Mutating a nanobody against a PqqD family protein

The target, a bacterial PqqD family protein: MGGLAVGRLSLDTRVSQNPEVVSREVEGEFVLLDLESATYFGLNQVGSRVWTLVSELGSLRKVCEAMEREYAVPREQLERDVLSLARELRDKGLLVVARDGP

The starting binder, a 117-residue nanobody: QVQLAESGGGLVQPGGSLRLSCSASGGTFSFYDLGWYRQAPGKQRELVASIISFLGRRTNYADSVKGRFTISRDNVEKRVYLEMNNLKPEDTAVYYCNARGFIDSYWGQGTQVTVSS

The predicted pose of the binder on its target:
Amino acid sequence: MGGLAVGRLSLDTRVSQNPEVVSREVEGEFVLLDLESATYFGLNQVGSRVWTLVSELGSLRKVCEAMEREYAVPREQLERDVLSLARELRDKGLLVVARDGP
Amino acid sequence: QVQLAESGGGLVQPGGSLRLSCSASGGTFSFYDLGWYRQAPGKQRELVASIISFLGRRTNYADSVKGRFTISRDNVEKRVYLEMNNLKPEDTAVYYCNARGFIDSYWGQGTQVTVSS
Repeated sequence: MGGLAVGRLSLDTRVSQNPEVVSREVEGEFVLLDLESATYFGLNQVGSRVWTLVSELGSLRKVCEAMEREYAVPREQLERDVLSLARELRDKGLLVVARDGP
Repeated sequence: QVQLAESGGGLVQPGGSLRLSCSASGGTFSFYDLGWYRQAPGKQRELVASIISFLGRRTNYADSVKGRFTISRDNVEKRVYLEMNNLKPEDTAVYYCNARGFIDSYWGQGTQVTVSS
């Protein structure tokens, strides 16, 4: 069985919101604006919760711990989905990998 | 990245029933908000039913179908269903499966439902 931390992001990767992204919450969902590209992104409710928790906790593992209390979903599935979202956000430049806590 | 395929449409008499199915491939299906929309010729596409992700599993229905249609999802098989009962001619439309992922939204190709005698 291959490892979940295959070369890119793992639960131990430290992450933060890209400071050049402006966000606005409307009815529990965020709209994100990347000022550099002038591109808008909409997050669904779950994605918006991950976005908020990243800013509060800085650790994907802690994000999963917090969401496990809020969602009735198996922990392993939650971890896969949080990692998938984090990769999507990073690939779009919305989430950045923090090196050593600058 | 997510592909959706609807099935189960067809011709049915008024008062009849149909069950639509939509299969998904790719993506993180269990966290998607899912819905069925319909579009009759010359009309705007309208929401028929939606079911949000695991947070409470809330469903929402258009007033015109409430009590007759039921949306459900199977996260293991990556499917969303629309059970349609007591069908009326005004239900005739192309029905589309929709998945709203974390960032992007995905649509199926549609399946025709025709309610006619």

Residues are numbered sequentially along each chain, not by an antibody scheme. All structures and binding outcomes here come from computational prediction, and none has been measured.

The site combines a helical face of the target, where nonpolar V46, L78 and L85 lie near acidic D81 and E88, with loop residue N44 and strands carrying E29, F41 and L43. In the binder's CDR1, T28, S30 and F31 gather around target D81. In CDR3, the backbone from R100 to F102 hydrogen-bonds to target N44, while I103 rests against target F41. Each round mutates the template, meaning the best design so far.

Round 1 makes Y32H, D33Y, L55F and D104T. Relative to the template, these mutations seem to disfavor complex formation in the prediction. Binder Y32, L55 and D104 only graze the target, and D33 sits near the like charge of target E29. The variant cannot be placed reliably, so its contacts do not explain the loss.

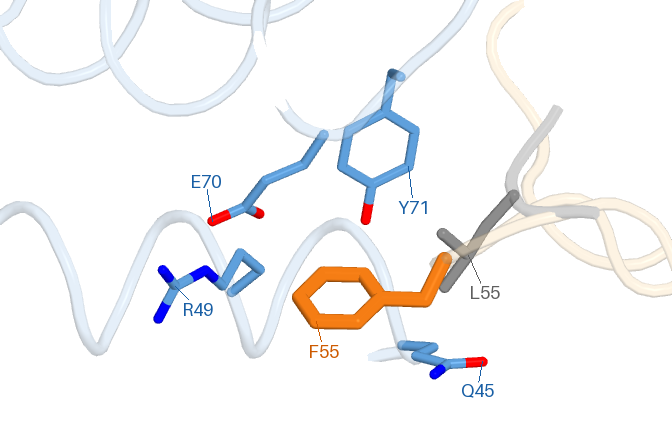
L55F near target Q45, E70 and Y71, with the variant laid onto the template's pose, the old side chain gray, the new one orange and target residues blue. These views use one predicted model apiece and draw its polar contacts as dashes; the discussion ignores those that don't recur across predictions.

Round 2 pairs G101D with I103V in CDR3, and the complex is predicted to form less readily. In the template, the G101 backbone bonds to target N44, and I103 lies against target F41, E88, L89 and K92. No dependable pose emerges for the variant. Aspartate may restrict the loop or repel target E88, and valine may cover less of the nonpolar patch.

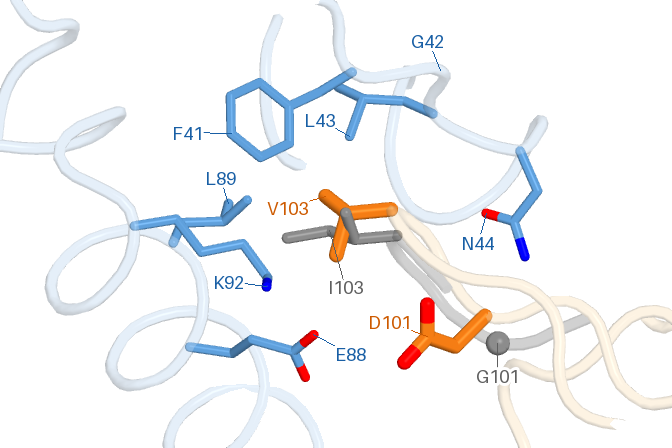
I103V and G101D with target F41, N44, E88, L89 and K92.

Round 3 combines S30D, L55G, F102R and I103N, after which the modelled interface is plausibly less stable. Binder S30 normally hydrogen-bonds to target Q77 and D81, while F102 covers target V46, G47 and L85. The new binding geometry is uncertain, but both an acid beside target D81 and the loss of hydrophobic side chains from CDR3 could be costly.

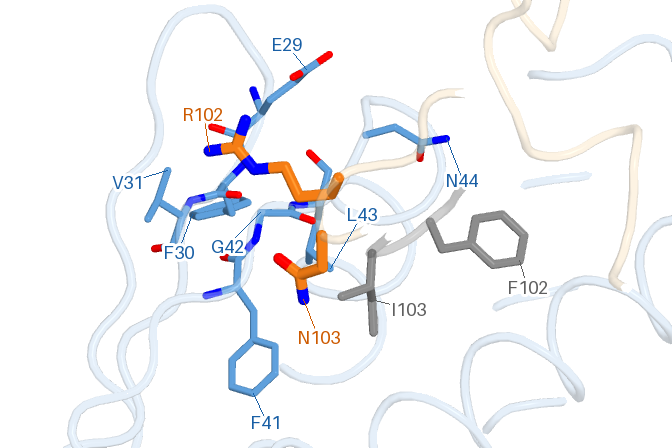
F102R and I103N laid onto the template's pose, near target E29, F41, L43 and N44.

Round 4 tests F31A alone, which seems to leave predicted complex formation about unchanged. The binder's F31 ring contacts target V46, L78 and D81, and its backbone bonds to target N44. Those contacts do not explain why losing the ring is tolerated, and the variant has no trustworthy pose to inspect. The template keeps F31.

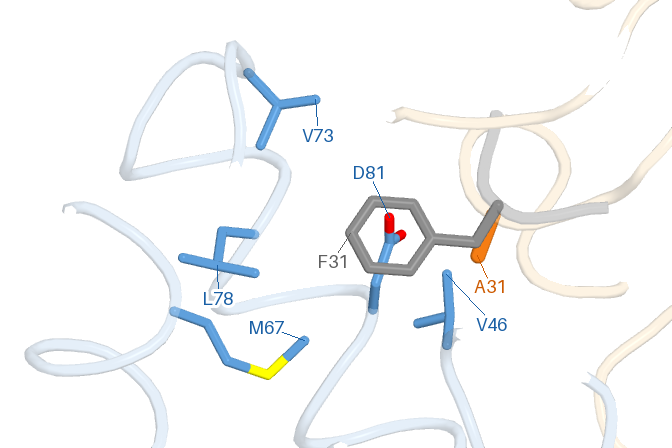
F31A among target V46, M67, V73, L78 and D81.

Round 5 introduces Y32N, D33W, F54Y and I103P, and the complex is expected to form less readily. Binder F54, in CDR2, touches target V73 in the template, but the variant's placement is unresolved. A bulky tryptophan may crowd the interface, or proline may fail to replace the packing of binder I103. The starting design remains the template.

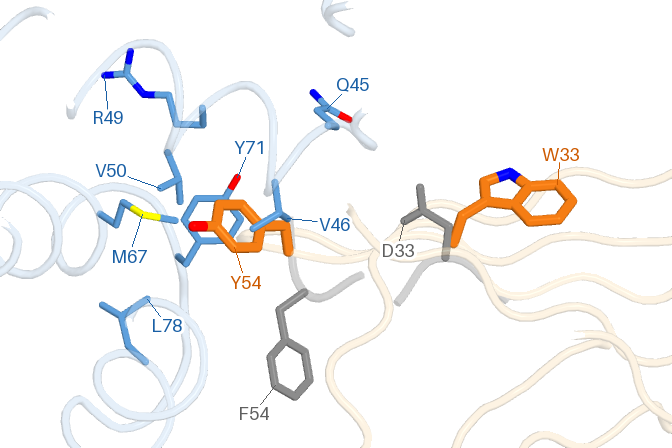
F54Y and D33W laid onto the template's pose, near target Q45, V46, M67 and Y71.

Round 6 makes F102P, and the modelled interface is plausibly more stable. Proline gives up the ring's contacts with target V46 and G47 but keeps target L85 and the main-chain hydrogen bond with target N44. Binder R100 also gains a bond to the backbone of target L43. Because proline limits backbone rotation, it may hold CDR3 in a shape that suits this stretch of the target. P102 enters the template.

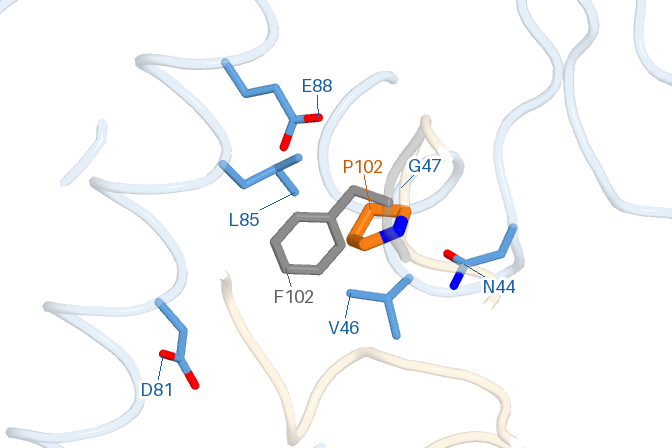
F102P beside target N44, V46, G47 and L85.

Round 7 couples T28S with the reversal P102F. Relative to the template, the pair seems to disfavor the computed complex. Binder S28 adds a hydrogen bond to target S84, and F102 regains target G47. However, binder R100 loses its bond to target L43, I103 leaves target L89, and D104 loses a salt bridge with target K92. This agrees with round 6, although T28S may contribute.

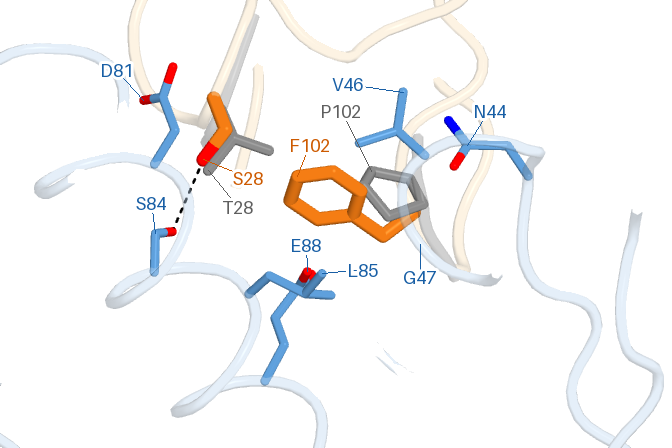
P102F and T28S with target N44, G47, D81, S84 and L85.

In round 8 the binder undergoes G101R, and its complex is predicted to form about as readily. Arginine retains the backbone bond to target N44 and adds a salt bridge with target E88. Meanwhile, the links from binder R100 to target L43 and from binder D104 to target K92 disappear. The gain and the losses may cancel, which is a reason to look beyond the mutated residue. G101 stays.

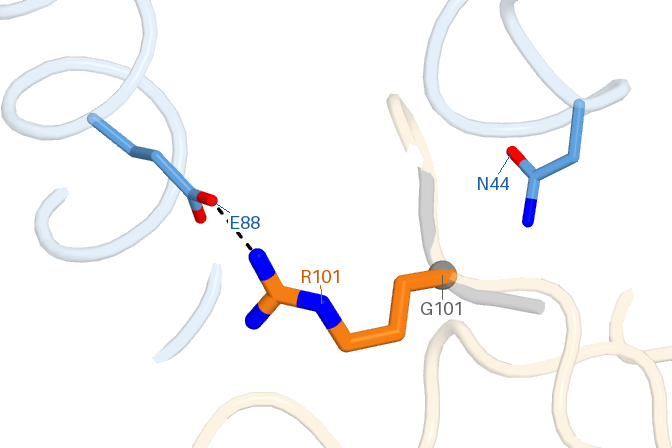
G101R with target N44 and E88.

Round 9 brings F31L and D104E, leaving the modelled interface plausibly as stable as before. In this template, F31 nestles among target V46, M67, L78, D81, V82 and L85. Leucine keeps only D81 and L85 of these, but binder F54 now reaches target V46 and D81, perhaps compensating. Binder E104 preserves the salt bridge with target K92. Neither mutation is carried forward.

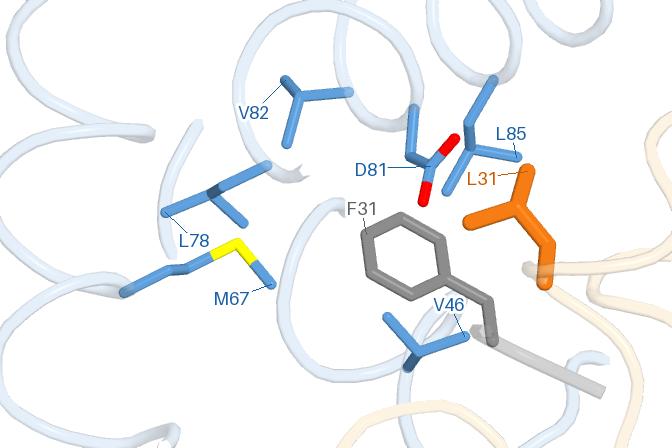
F31L among target V46, M67, L78, D81, V82 and L85.

Round 10 applies S30D, R57D, P102M and I103L, which together seem to disfavor predicted complex formation. Binder D30 touches target V73 in place of serine's hydrogen bond to target D81, as might be expected if the acids repel. Binder M102 spreads over more of the helical face, while L103 exchanges target F41 for L85. Position 57 makes no lasting contact either way. The bonds from binder R100 to target L43 and binder D104 to target K92 are lost, and the added packing apparently does not make up the difference.

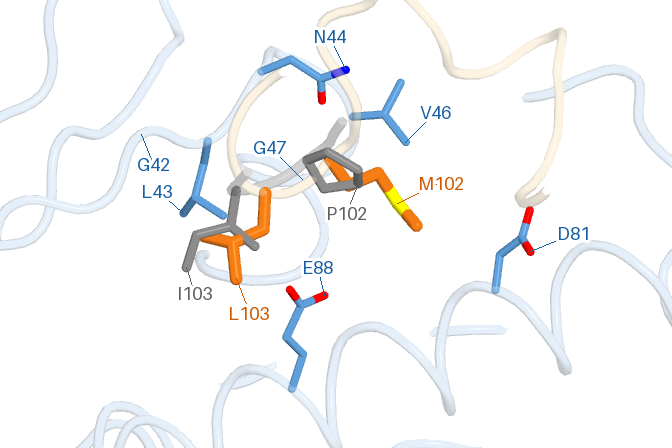
I103L and P102M near target L43, N44, V46, G47, D81 and E88.

Round 11 makes T28H in CDR1, and the complex is predicted to form more readily. Threonine touches only target D81. Histidine extends along the helix to target S84, L85 and E88, hydrogen-bonding to S84, E88 and the L85 backbone. Its ring offers both a flat packing surface and polar nitrogens, which probably suits this partly polar helix. The backbone of binder framework residue N75 also bonds to target Q77, though binder I103 slips off target L89. H28 joins P102 in the template.

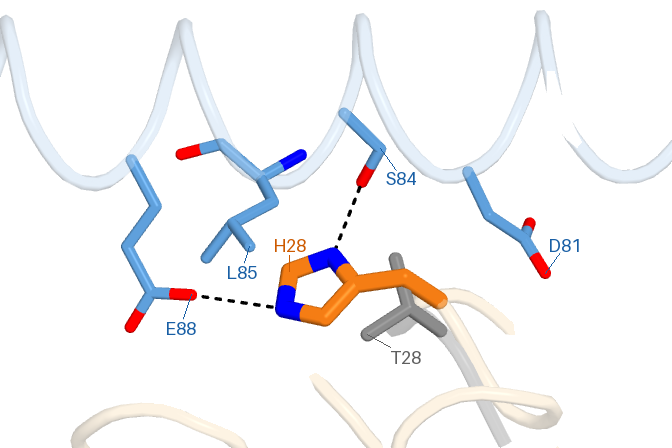
T28H beside target D81, S84, L85 and E88.

Round 12 combines S30K and P102Q, after which the modelled interface is plausibly far less stable. Template S30 holds target D81 through both its backbone and its hydroxyl, and P102 sits against target N44 and L85. The variant finds no convincing pose. Lysine may be too long for serine's place despite its complementary charge, and glutamine may fit poorly in CDR3, but the effects cannot be separated.

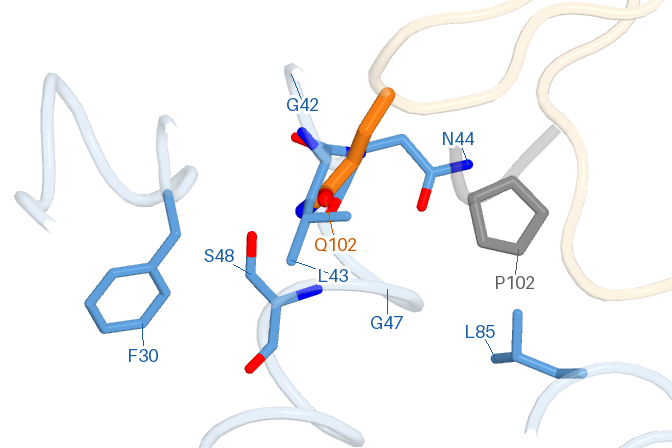
P102Q laid onto the template's pose, near target L43, N44, G47 and L85.

Round 13 tries L55P in CDR2, which seems to leave computed complex formation about where it was. Leucine leans on target E70, whereas proline only brushes target Q45. This suggests that the leucine contact contributes little. The template retains L55.

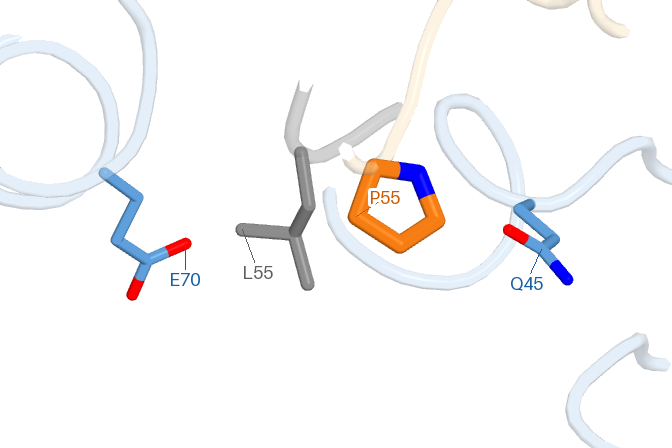
L55P with target Q45 and E70.

Round 14 makes H28T and I103L, and the complex is expected to form less readily. Binder L103 keeps isoleucine's partners and adds target L89 and L94. Binder T28, however, falls back to target D81 alone, and the bond from binder N75 to target Q77 goes. Given round 11, losing histidine's hydrogen bonds is the likelier cause, though leucine is not tested separately.

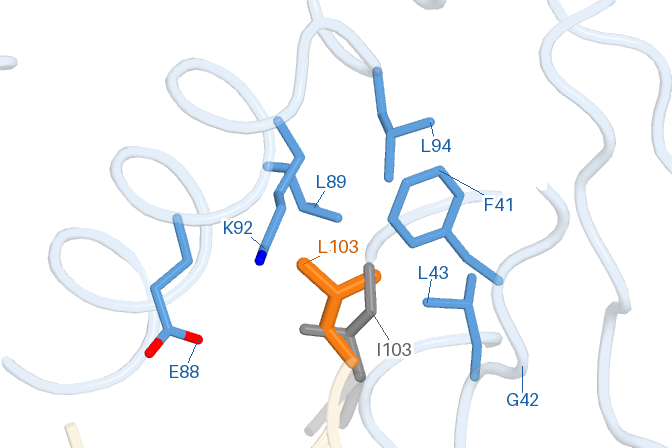
I103L among target F41, L43, E88, L89, K92 and L94.

Round 15 introduces H28N and P102N, and the modelled interface is plausibly more stable. Binder N28 preserves the hydrogen bonds to target S84 and E88. Binder N102 lies against target L43 and L85, and its amide bonds to both the backbone and the side chain of target N44. That residue also gains contact with binder D33, while losing its bonds to the binder backbone at positions 100 to 102. A short polar side chain thus appears to take over work done by the main chain. Both mutations are kept, and neither can be credited alone.

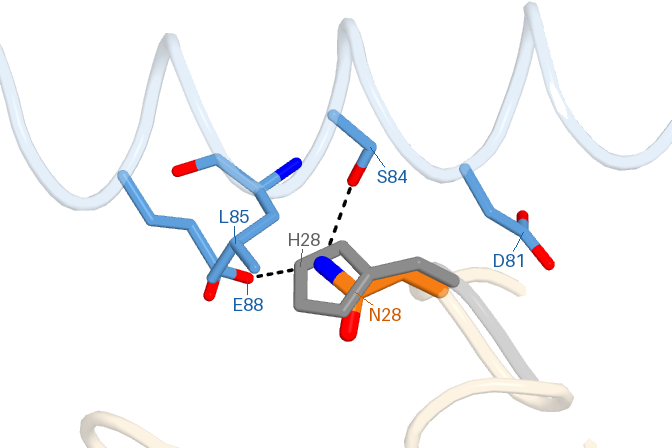
H28N beside target D81, S84, L85 and E88.

Round 16 makes I52R, S53A and F54N in CDR2, with R100K in CDR3. Relative to the template, the set seems to favor predicted complex formation. Where binder I52 hardly reaches target Q45, R52 forms a salt bridge with target E29. It takes that role from binder R100, whose replacement lysine only skims target N44. Binder D33 is no longer close to target E29, which may ease repulsion. Binder A53 stays against target V46, and N54 trades packing with target Q45 and Y71 for a hydrogen bond to Q45. All four enter the template, their individual shares unknown.

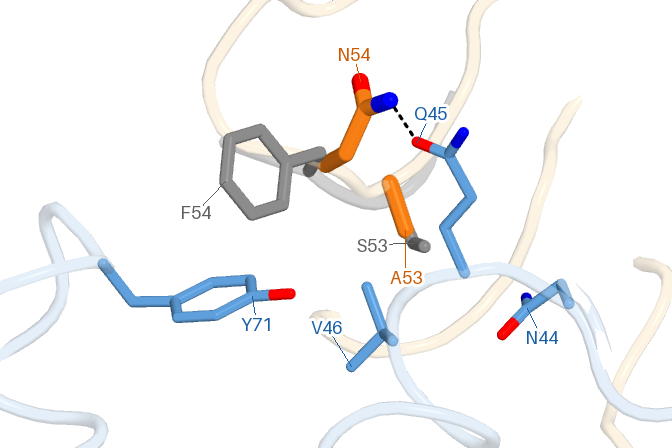
F54N and S53A with target N44, Q45, V46 and Y71.

In round 17 the binder undergoes A53M, and its complex is predicted to form far less readily. Alanine, like serine before it, fits against target V46. The methionine variant cannot be positioned with confidence, but a reasonable inference is that this spot has room only for a small side chain. A53 stays.

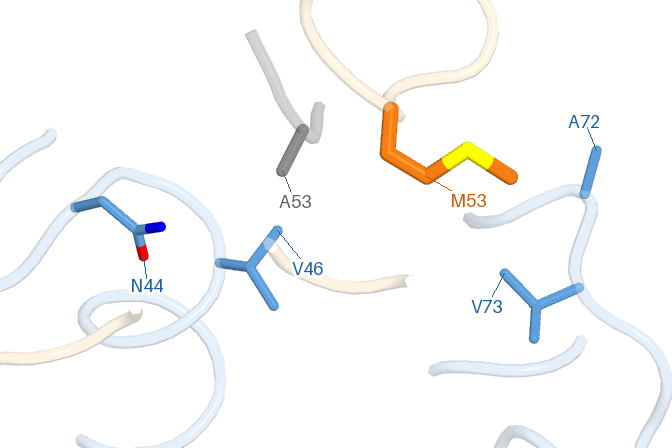
A53M near target N44, V46, A72 and V73.

Round 18 makes F29L in CDR1, and the modelled interface is plausibly much less stable. Binder F29 scarcely meets target D81, and the variant has no reliable pose, so direct contacts do not account for the drop. The ring may instead support the shape of CDR1, positioning its neighbors for binding. The template keeps F29.

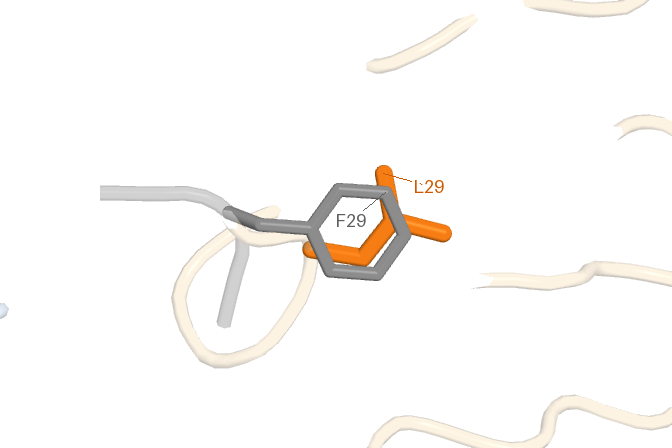
F29L, with no target residue close enough to be drawn.

The best design is the template from round 16, which is predicted to bind far better than the start. It carries T28N, I52R, S53A, F54N, R100K and F102N.

Its sequence: QVQLAESGGGLVQPGGSLRLSCSASGGNFSFYDLGWYRQAPGKQRELVASIRANLGRRTNYADSVKGRFTISRDNVEKRVYLEMNNLKPEDTAVYYCNAKGNIDSYWGQGTQVTVSS

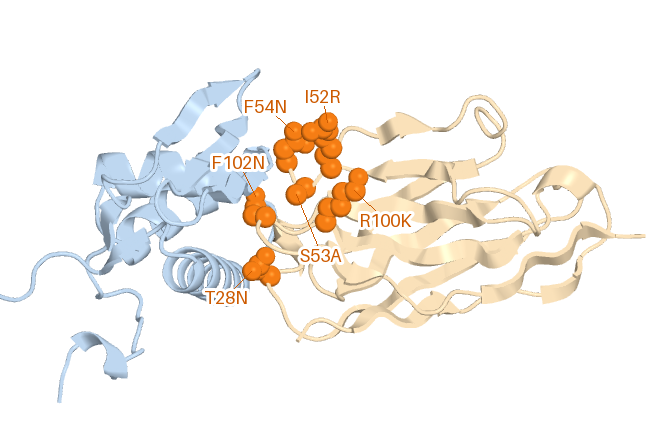
The whole final complex, with the target pale blue, the binder pale orange and side chains that differ from the start as orange spheres.

Against this target, the predictions favor well-placed polar groups around a nonpolar center. In CDR1, they favor histidine or asparagine at position 28 to bond with target S84 and E88, with S30 retained against target D81. Binder F31 fills the hydrophobic patch around target V46 and L78, although smaller residues are tolerated in earlier templates. In CDR3, proline at 102 is preferred to phenylalanine, and the best design uses asparagine there to engage target N44, with hydrophobic I103 against target F41. In CDR2, the favored combination is R52 opposite target E29, a small residue at 53 against target V46, and N54 bonded to target Q45.

The predictions argue most clearly against bulk at binder position 53 and against trading the F29 ring for leucine. Charged residues at 30, long side chains at 102 and replacements for I103 also appear in poorer designs, but always alongside other mutations, so those cautions are less certain.